Designing a minibinder for a bacterial HU protein

The target is the HU family DNA-binding protein from Acidithiobacillus ferriphilus.

Target sequence: MDILTRTATESQAETRRPPSKRLIRRYAMESGVTHSEAARIIRGVTLAIRSEIQSGQTVRLTGIGTFQIAEIDGAPRIMFWPTRKSGE

Starting binder: MSELEIALLIELAIYEGIDLQEENGGTAEEFLSSFSREFLREFFEKFPDIREDMKENFPNFDF

Folding the sequences together gives this model.
Amino acid sequence: MDILTRTATESQAETRRPPSKRLIRRYAMESGVTHSEAARIIRGVTLAIRSEIQSGQTVRLTGIGTFQIAEIDGAPRIMFWPTRKSGE
Amino acid sequence: MSELEIALLIELAIYEGIDLQEENGGTAEEFLSSFSREFLREFFEKFPDIREDMKENFPNFDF
């Protein structure tokens, strides 16, 4: 009766996270902040994106882009529209 | 913000978008394919370090 136990039905390793230490380091260098401060900023941006998307809201990141949920074939799909400087 | 700071936050947004897409039953390739080829080319030609990182993580997608 229990034939699905071998196939992992719970997996934590497949959810790739967080952004690489490389991203945090490069952001800290460019922004002139510590690695701890860069990690805090990046986590804050991540949480803001996730909170608003999960509530079904468009997420506008000024200067960076806009996240949107669209329905395709009746299923929700995530889209991101990077900001263009002129011609916006 | 500098141009590179913006690019790094766009990189972050792309990785978060992939994660969110997979959490909603989609795939990384579905999310990445929603970008125009013009954007992908222009962005990654300008920031080849970012392209290399993404190719390493998503080798089946044509960047």

Every structure and binding outcome here is computed, not measured.

1. What do Gln21→Lys in the binder's first helix and Glu30→Asp in its second do? The candidate is predicted to bind far worse than the starting design, which remains the parent sequence. Gln21 had hydrogen-bonded to the backbone of target Ile78, and binder Glu30 had formed a salt bridge with target Arg77. The candidate cannot be placed reliably, so the fate of those contacts is unknown.

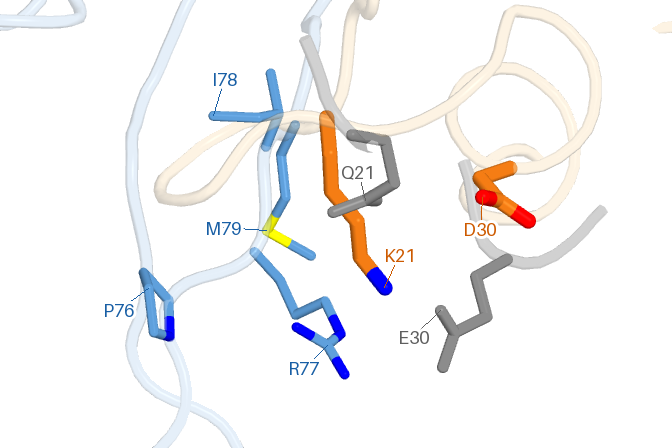
Gln21→Lys and Glu30→Asp overlaid on the parent's pose near target Arg77 and Ile78, with old side chains gray, new ones orange and target residues blue. These views use one predicted model apiece and draw its polar contacts as dashes; the discussion ignores those that don't recur across predictions.

2. Does trimming the binder with Ile10→Val and Glu42→Asp matter? Predicted binding is about the same, and neither mutation is kept. Position 10 only grazes the target either way. In the third helix, Asp42 gives up the salt bridge to target Arg84, which suggests that this pairing is dispensable.

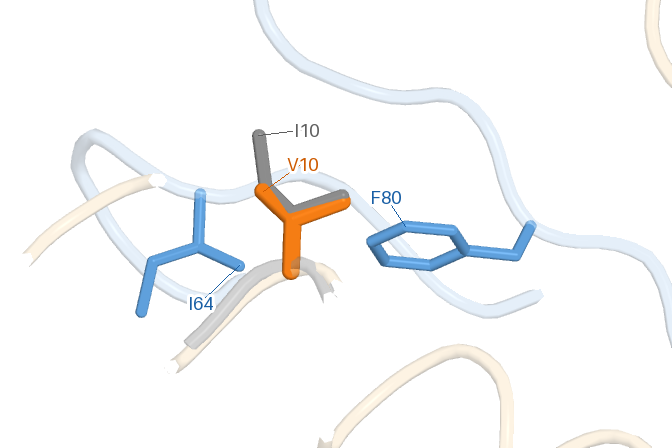
Ile10→Val beside target Ile64 and Phe80.

3. How about Ile6→Arg with Ala13→Ser, both in the first helix? The calculation favors this candidate, and it becomes the parent sequence. Where Ile6 merely brushed target Gly63, the long, polar arginine hydrogen-bonds to the target backbone at Gly63 and Thr83. Ser13 rests against target Phe67 and Phe80, as alanine did, while binder Asp19 loses target Arg17. The new hydrogen bonds are a plausible cause, though serine may contribute.

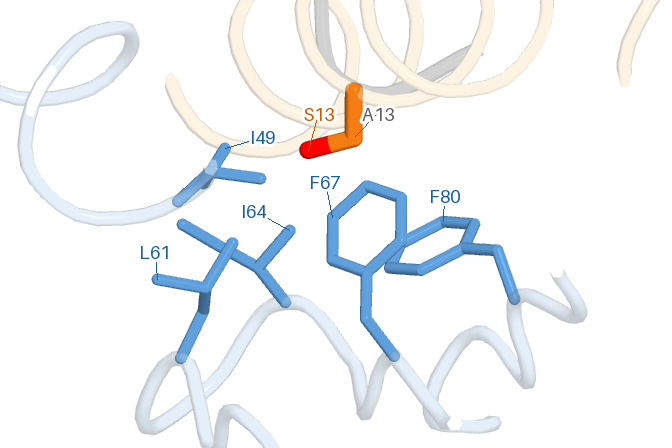
Ala13→Ser among target Ile49, Leu61, Ile64, Phe67 and Phe80.

4. What follows from Leu8→Lys and Leu20→Val? This candidate is expected to be a much weaker binder. Leu8 lay against target Leu23, Arg26 and Tyr27; lysine keeps Tyr27 but trades the others for a salt bridge to target Glu30. Farther along the first helix, the smaller Val20 no longer reaches target Arg50. New charge pairing apparently cannot replace the leucines' packing.

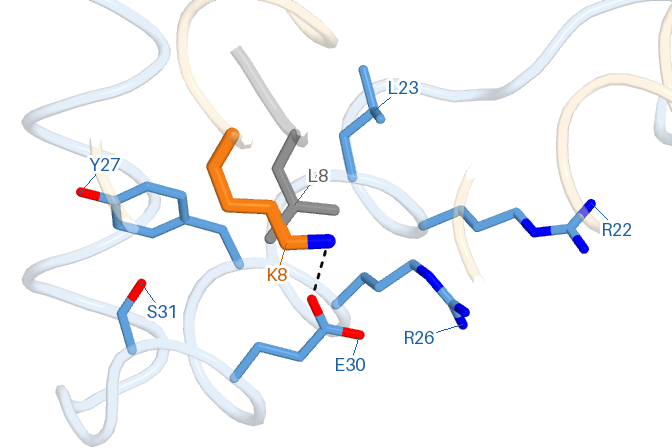
Leu8→Lys with target Leu23, Arg26, Tyr27 and Glu30.

5. And if Leu8→Ile comes with Asn24→Leu? The pair is strongly disfavored by the calculation, so the parent sequence stands. In the parent, Leu8 nestles by target Leu23 and Tyr27, and Asn24 makes a backbone hydrogen bond to target Arg77. No dependable bound arrangement emerges for the candidate, leaving the cause open.

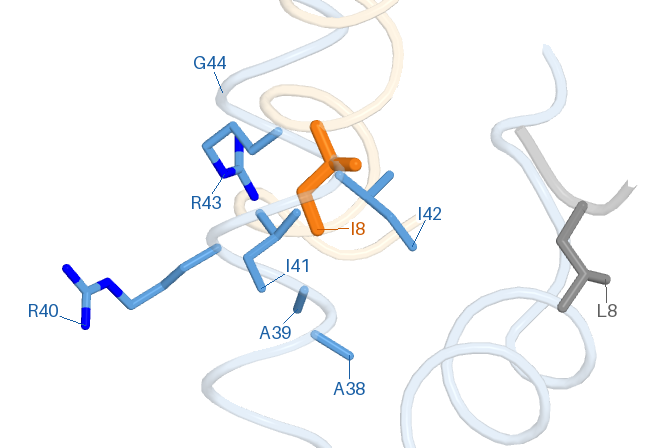
Leu8→Ile overlaid on the parent's pose, with target Ala38 through Gly44 drawn.

6. What happens when Asp19→Glu accompanies Asn24→Leu? The result is predicted to bind better, and both mutations are carried forward. Asp19 hardly reached target Arg50, whereas glutamate, one carbon longer, forms a salt bridge with it. Leu24 keeps the backbone hydrogen bond and adds packing against target Pro76, Arg77 and Ile78. Binder Glu38 also pairs with target Arg84. Either mutation could explain the gain, and Leu24 is evidently acceptable in this setting.

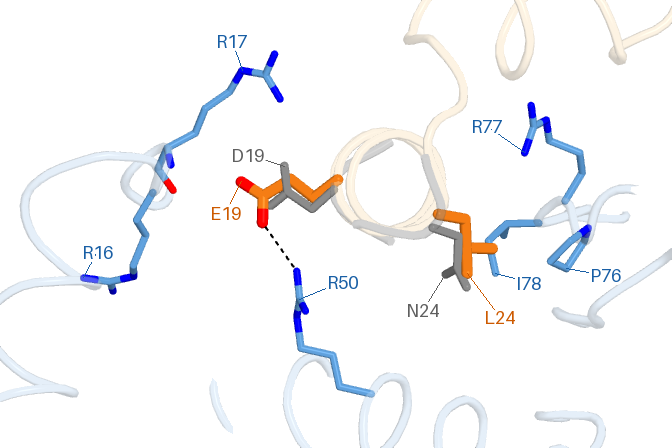
Asn24→Leu and Asp19→Glu with target Arg50, Pro76, Arg77 and Ile78.

7. How does the new parent respond to Leu8→Ile and Gln21→Asn? It is predicted to bind worse, and both are set aside. Ile8 loses target Leu23, perhaps because branching next to the backbone changes its reach. Asn21 retains the hydrogen bond to the backbone of target Ile78 but stops touching Arg77. Either loss could matter.

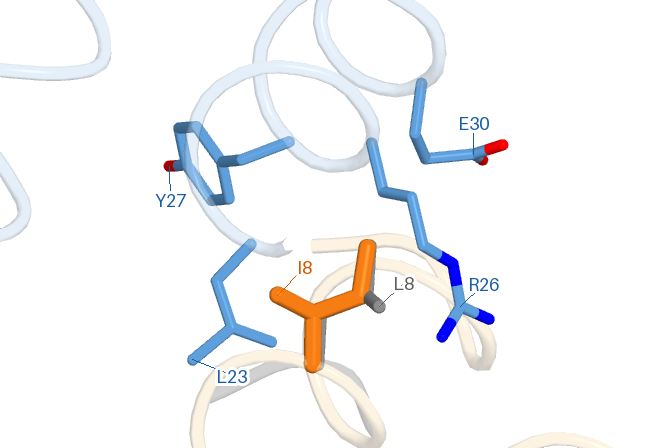
Leu8→Ile beside target Leu23, Arg26, Tyr27 and Glu30.

8. Where do Leu12→Arg and Phe39→Ile lead? They give a candidate expected to be a far weaker binder. Leu12 occupied a hydrophobic patch of target Leu23, Ile42 and Val45. Arginine finds a hydrogen bond to target Ser20 but loses Val45, and placing a charge on that oily surface is probably costly. In the third helix, position 39 swaps target Pro82 for Arg84.

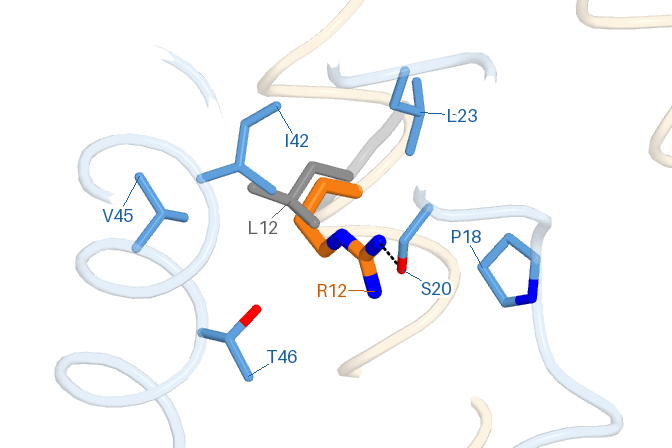
Leu12→Arg with target Ser20, Leu23, Ile42 and Val45.

9. What is the effect of Arg6→Lys plus Asp53→Phe? The calculation disfavors the combination. Lysine preserves the positive charge but not arginine's hydrogen bonds to target Gly63 and Thr83, which hints that the forked guanidinium group matters. In the fourth helix, Phe53 replaces a salt bridge to target Arg22 with packing against Pro18, Pro19 and Arg22, so it may share the blame.

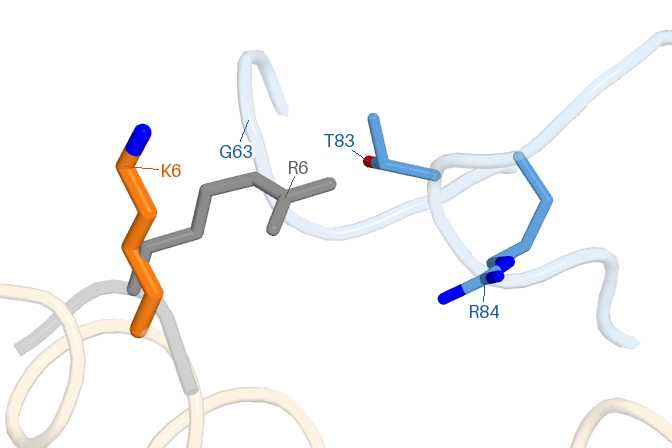
Arg6→Lys near target Gly63, Thr83 and Arg84.

10. What about larger side chains, with Ser13→Ile and Gln21→Tyr? This candidate is predicted to bind much worse. Ile13 reaches additional target residues, Ile49 and Leu61, but Tyr21 lacks the hydrogen bond to target Ile78. The binder shifts, its Leu20 leaving target Ile78 and its Leu24 leaving target Arg77. The added bulk may keep the first helix from seating along that strand.

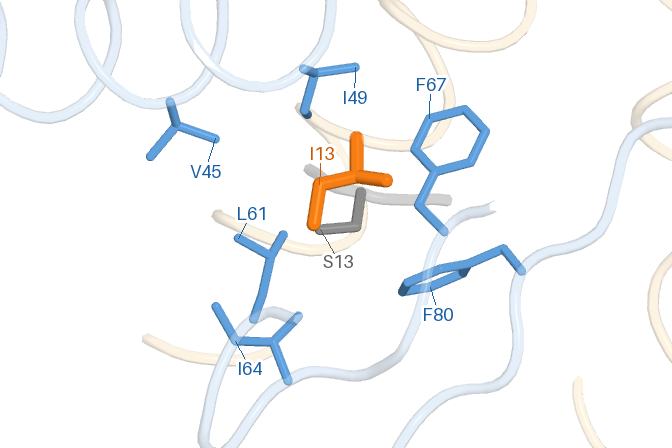
Ser13→Ile among target Ile49, Leu61, Phe67 and Phe80.

11. How do Leu4→Glu and Ser13→Ala fare? A weaker binder is expected, and the parent sequence is retained. Leu4 leaned on target Glu30, so glutamate now puts like charges close together, a likely source of repulsion. Binder Ser2 also loses its hydrogen bond to that residue. Ala13 touches the same target phenylalanines as serine, leaving its role unclear.

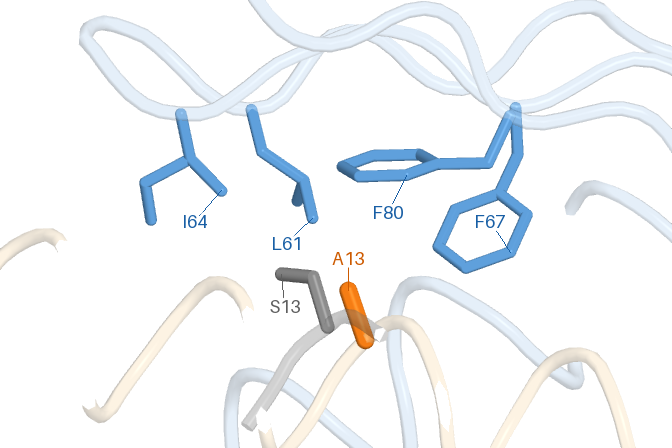
Ser13→Ala beside target Leu61, Ile64, Phe67 and Phe80.

12. What if Ser13→Ala and Glu19→Asp restore two starting residues? The candidate is disfavored by the calculation. Position 13 again keeps its neighbors, while the shorter Asp19 loses the salt bridge to target Arg50, and binder Glu38 parts from target Arg84. The contacts point toward position 19, although alanine has now appeared in two disfavored candidates.

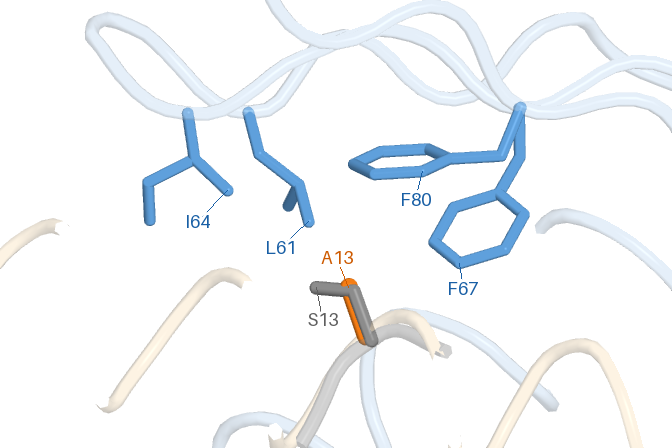
Ser13→Ala with target Phe67 and Phe80, alongside Leu61 and Ile64.

13. What comes of Leu8→Trp together with Ile50→Asp? Binding is predicted to be worse. Tryptophan keeps leucine's partners and adds target Glu30, while Asp50 in the fourth helix forms salt bridges with target Arg22 and Arg26. Yet binder Ser2, Leu9 and Leu24 lose interactions with target Glu30, Tyr27 and Arg77, respectively. Local gains may come at the expense of the wider fit.

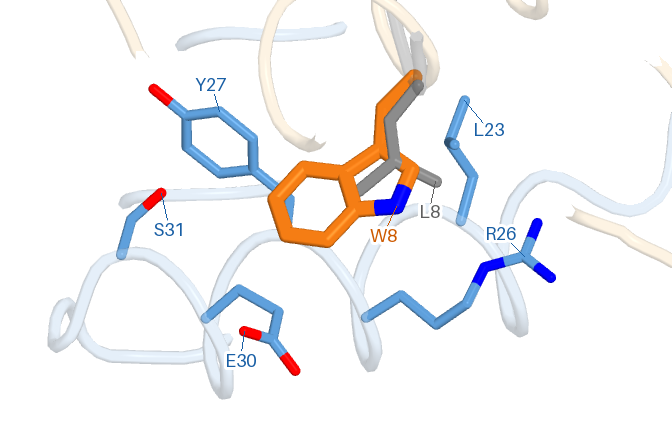
Leu8→Trp with target Leu23, Arg26, Tyr27 and Glu30.

14. How does the calculation treat Ser13→Asp and Phe39→Tyr? It strongly disfavors them and finds no reliable placement for the binder. In the parent, Ser13 faces target Phe67 and Phe80, and Phe39 rests on target Pro82. Burying a negative charge against those phenylalanines is a plausible problem, but an effect of the tyrosine cannot be excluded.

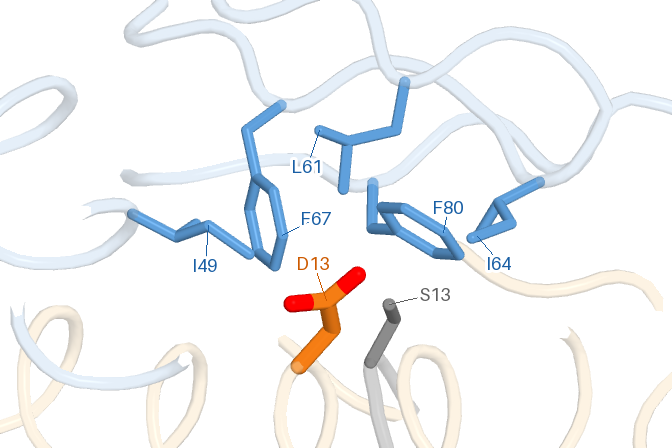
Ser13→Asp with target Ile49, Leu61, Phe67 and Phe80.

15. What do Glu16→Leu and Gln21→Asn bring to the first helix? This candidate is expected to be a stronger binder and becomes the parent sequence. Glu16 had a hydrogen bond to target Thr46 and a salt bridge to Arg50. Leucine gives these up and lies against target Thr46 and Ile49, while binder Glu19 and Glu23 still pair with Arg50. Asn21 preserves glutamine's contacts, including the hydrogen bond to target Ile78. A nonpolar side chain may suit position 16 because it is cheaper to remove from water, though the mutations are not separated.

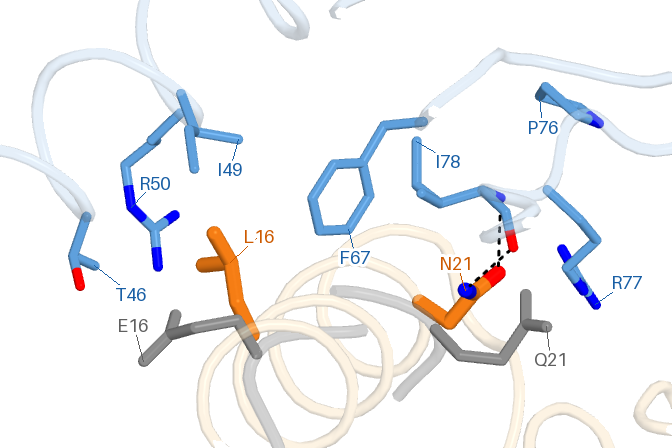
Glu16→Leu and Gln21→Asn with target Thr46, Ile49, Arg50, Arg77 and Ile78.

16. And what of Glu19→Asp with Leu24→Ser? The candidate is predicted to bind far worse and is dropped. Glu19 had touched target Thr15 and paired with Arg50, while Leu24 covered target Arg77 and Ile78. Shorter side chains could forfeit these interactions, but there is no trustworthy bound structure to confirm it.

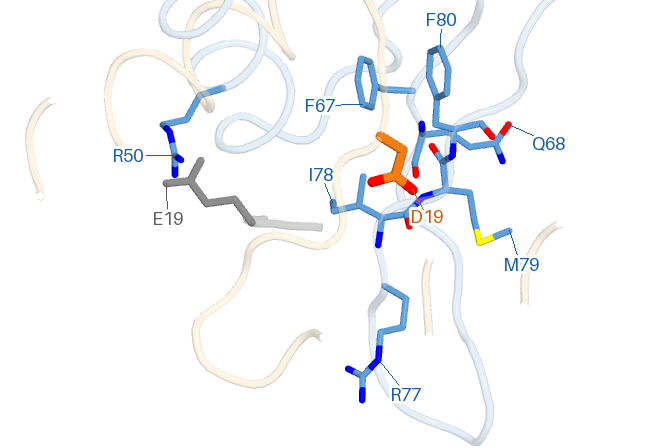
Glu19→Asp overlaid on the parent's pose, with target Arg50, Arg77 and Ile78 drawn.

17. What changes with Met1→Ile and Leu4→Tyr at the binder's N terminus? The calculation disfavors this pair. Methionine lay against target Ile64, which isoleucine only skims. Tyr4 keeps contact with target Arg26 and Glu30 and adds a hydrogen bond to Arg26, and salt bridges appear elsewhere. Apart from the loss at position 1, the contacts offer little explanation.

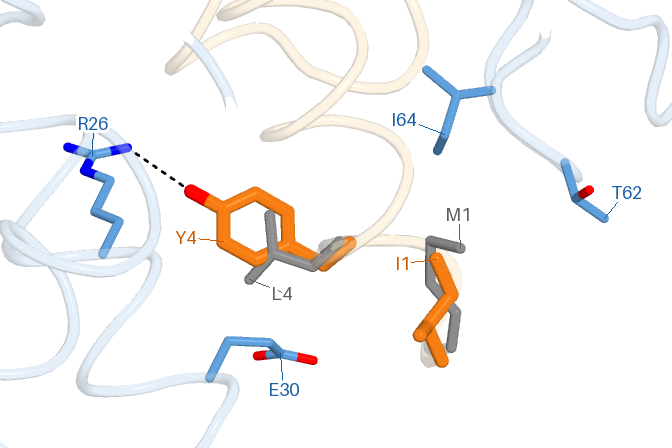
Leu4→Tyr and Met1→Ile with target Arg26, Glu30, Thr62 and Ile64.

18. How do Leu4→Phe and Leu12→Val compare with the parent? A much weaker binder is expected, so neither is kept. Phe4 holds on to target Glu30 but loses Arg26, and Val12 scarcely reaches target Leu23 and Ile42. The binder shifts, losing hydrogen bonds from its Ser2 and Arg6. An underfilled hydrophobic patch may be responsible, with or without the added bulk at position 4.

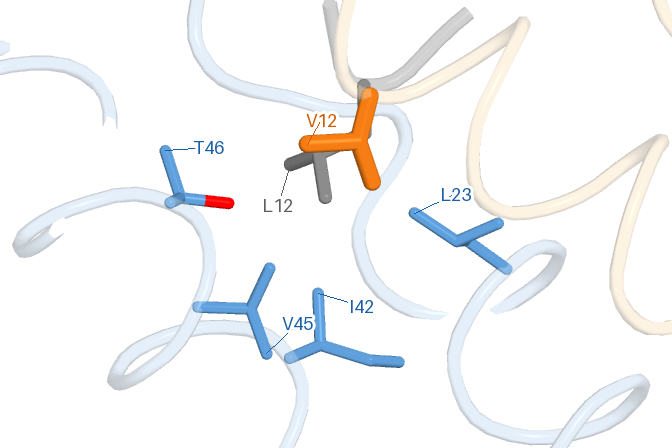
Leu12→Val beside target Leu23, Ile42, Val45 and Thr46.

The best design overall is candidate 15, carrying Ile6→Arg, Ala13→Ser, Glu16→Leu, Asp19→Glu, Gln21→Asn and Asn24→Leu. It is predicted to bind far better than the starting design, with a confidently modelled interface.

Final binder: MSELERALLIELSIYLGIELNEELGGTAEEFLSSFSREFLREFFEKFPDIREDMKENFPNFDF

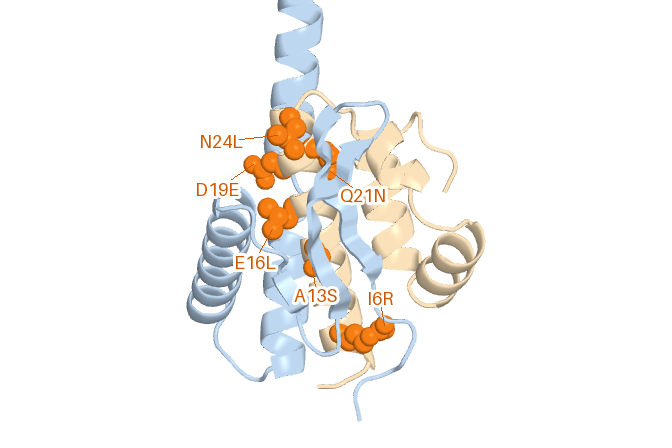
The final complex, with the target pale blue, the binder pale orange and side chains that differ from the start as orange spheres.

For this target, the predictions favor a first helix lined with leucines: Leu8 against target Leu23 and Tyr27, Leu9 against Tyr27 and Ile64, Leu12 against Leu23 and Ile42, Leu16 against Thr46 and Ile49, and Leu20 and Leu24 around Ile78. They also favor a small, uncharged residue at binder position 13, facing target Phe67 and Phe80. Binder Phe31, Phe35 and Phe39 add aromatic packing along target Met79, Phe80 and Pro82.

Around this core, the favored polar residues have the reach to meet specific partners: binder Arg6 for the target backbone at Gly63 and Thr83, Glu19 for target Arg50, and an amide at position 21 for the backbone of target Ile78.

Because the mutations come in pairs, each single-position preference is an inference. With that caveat, the predictions argue against charge at binder positions 8, 12 and 13, bulk at 13, an acid facing target Glu30, and shortening or reshaping the core leucines, even when doing so creates new contacts.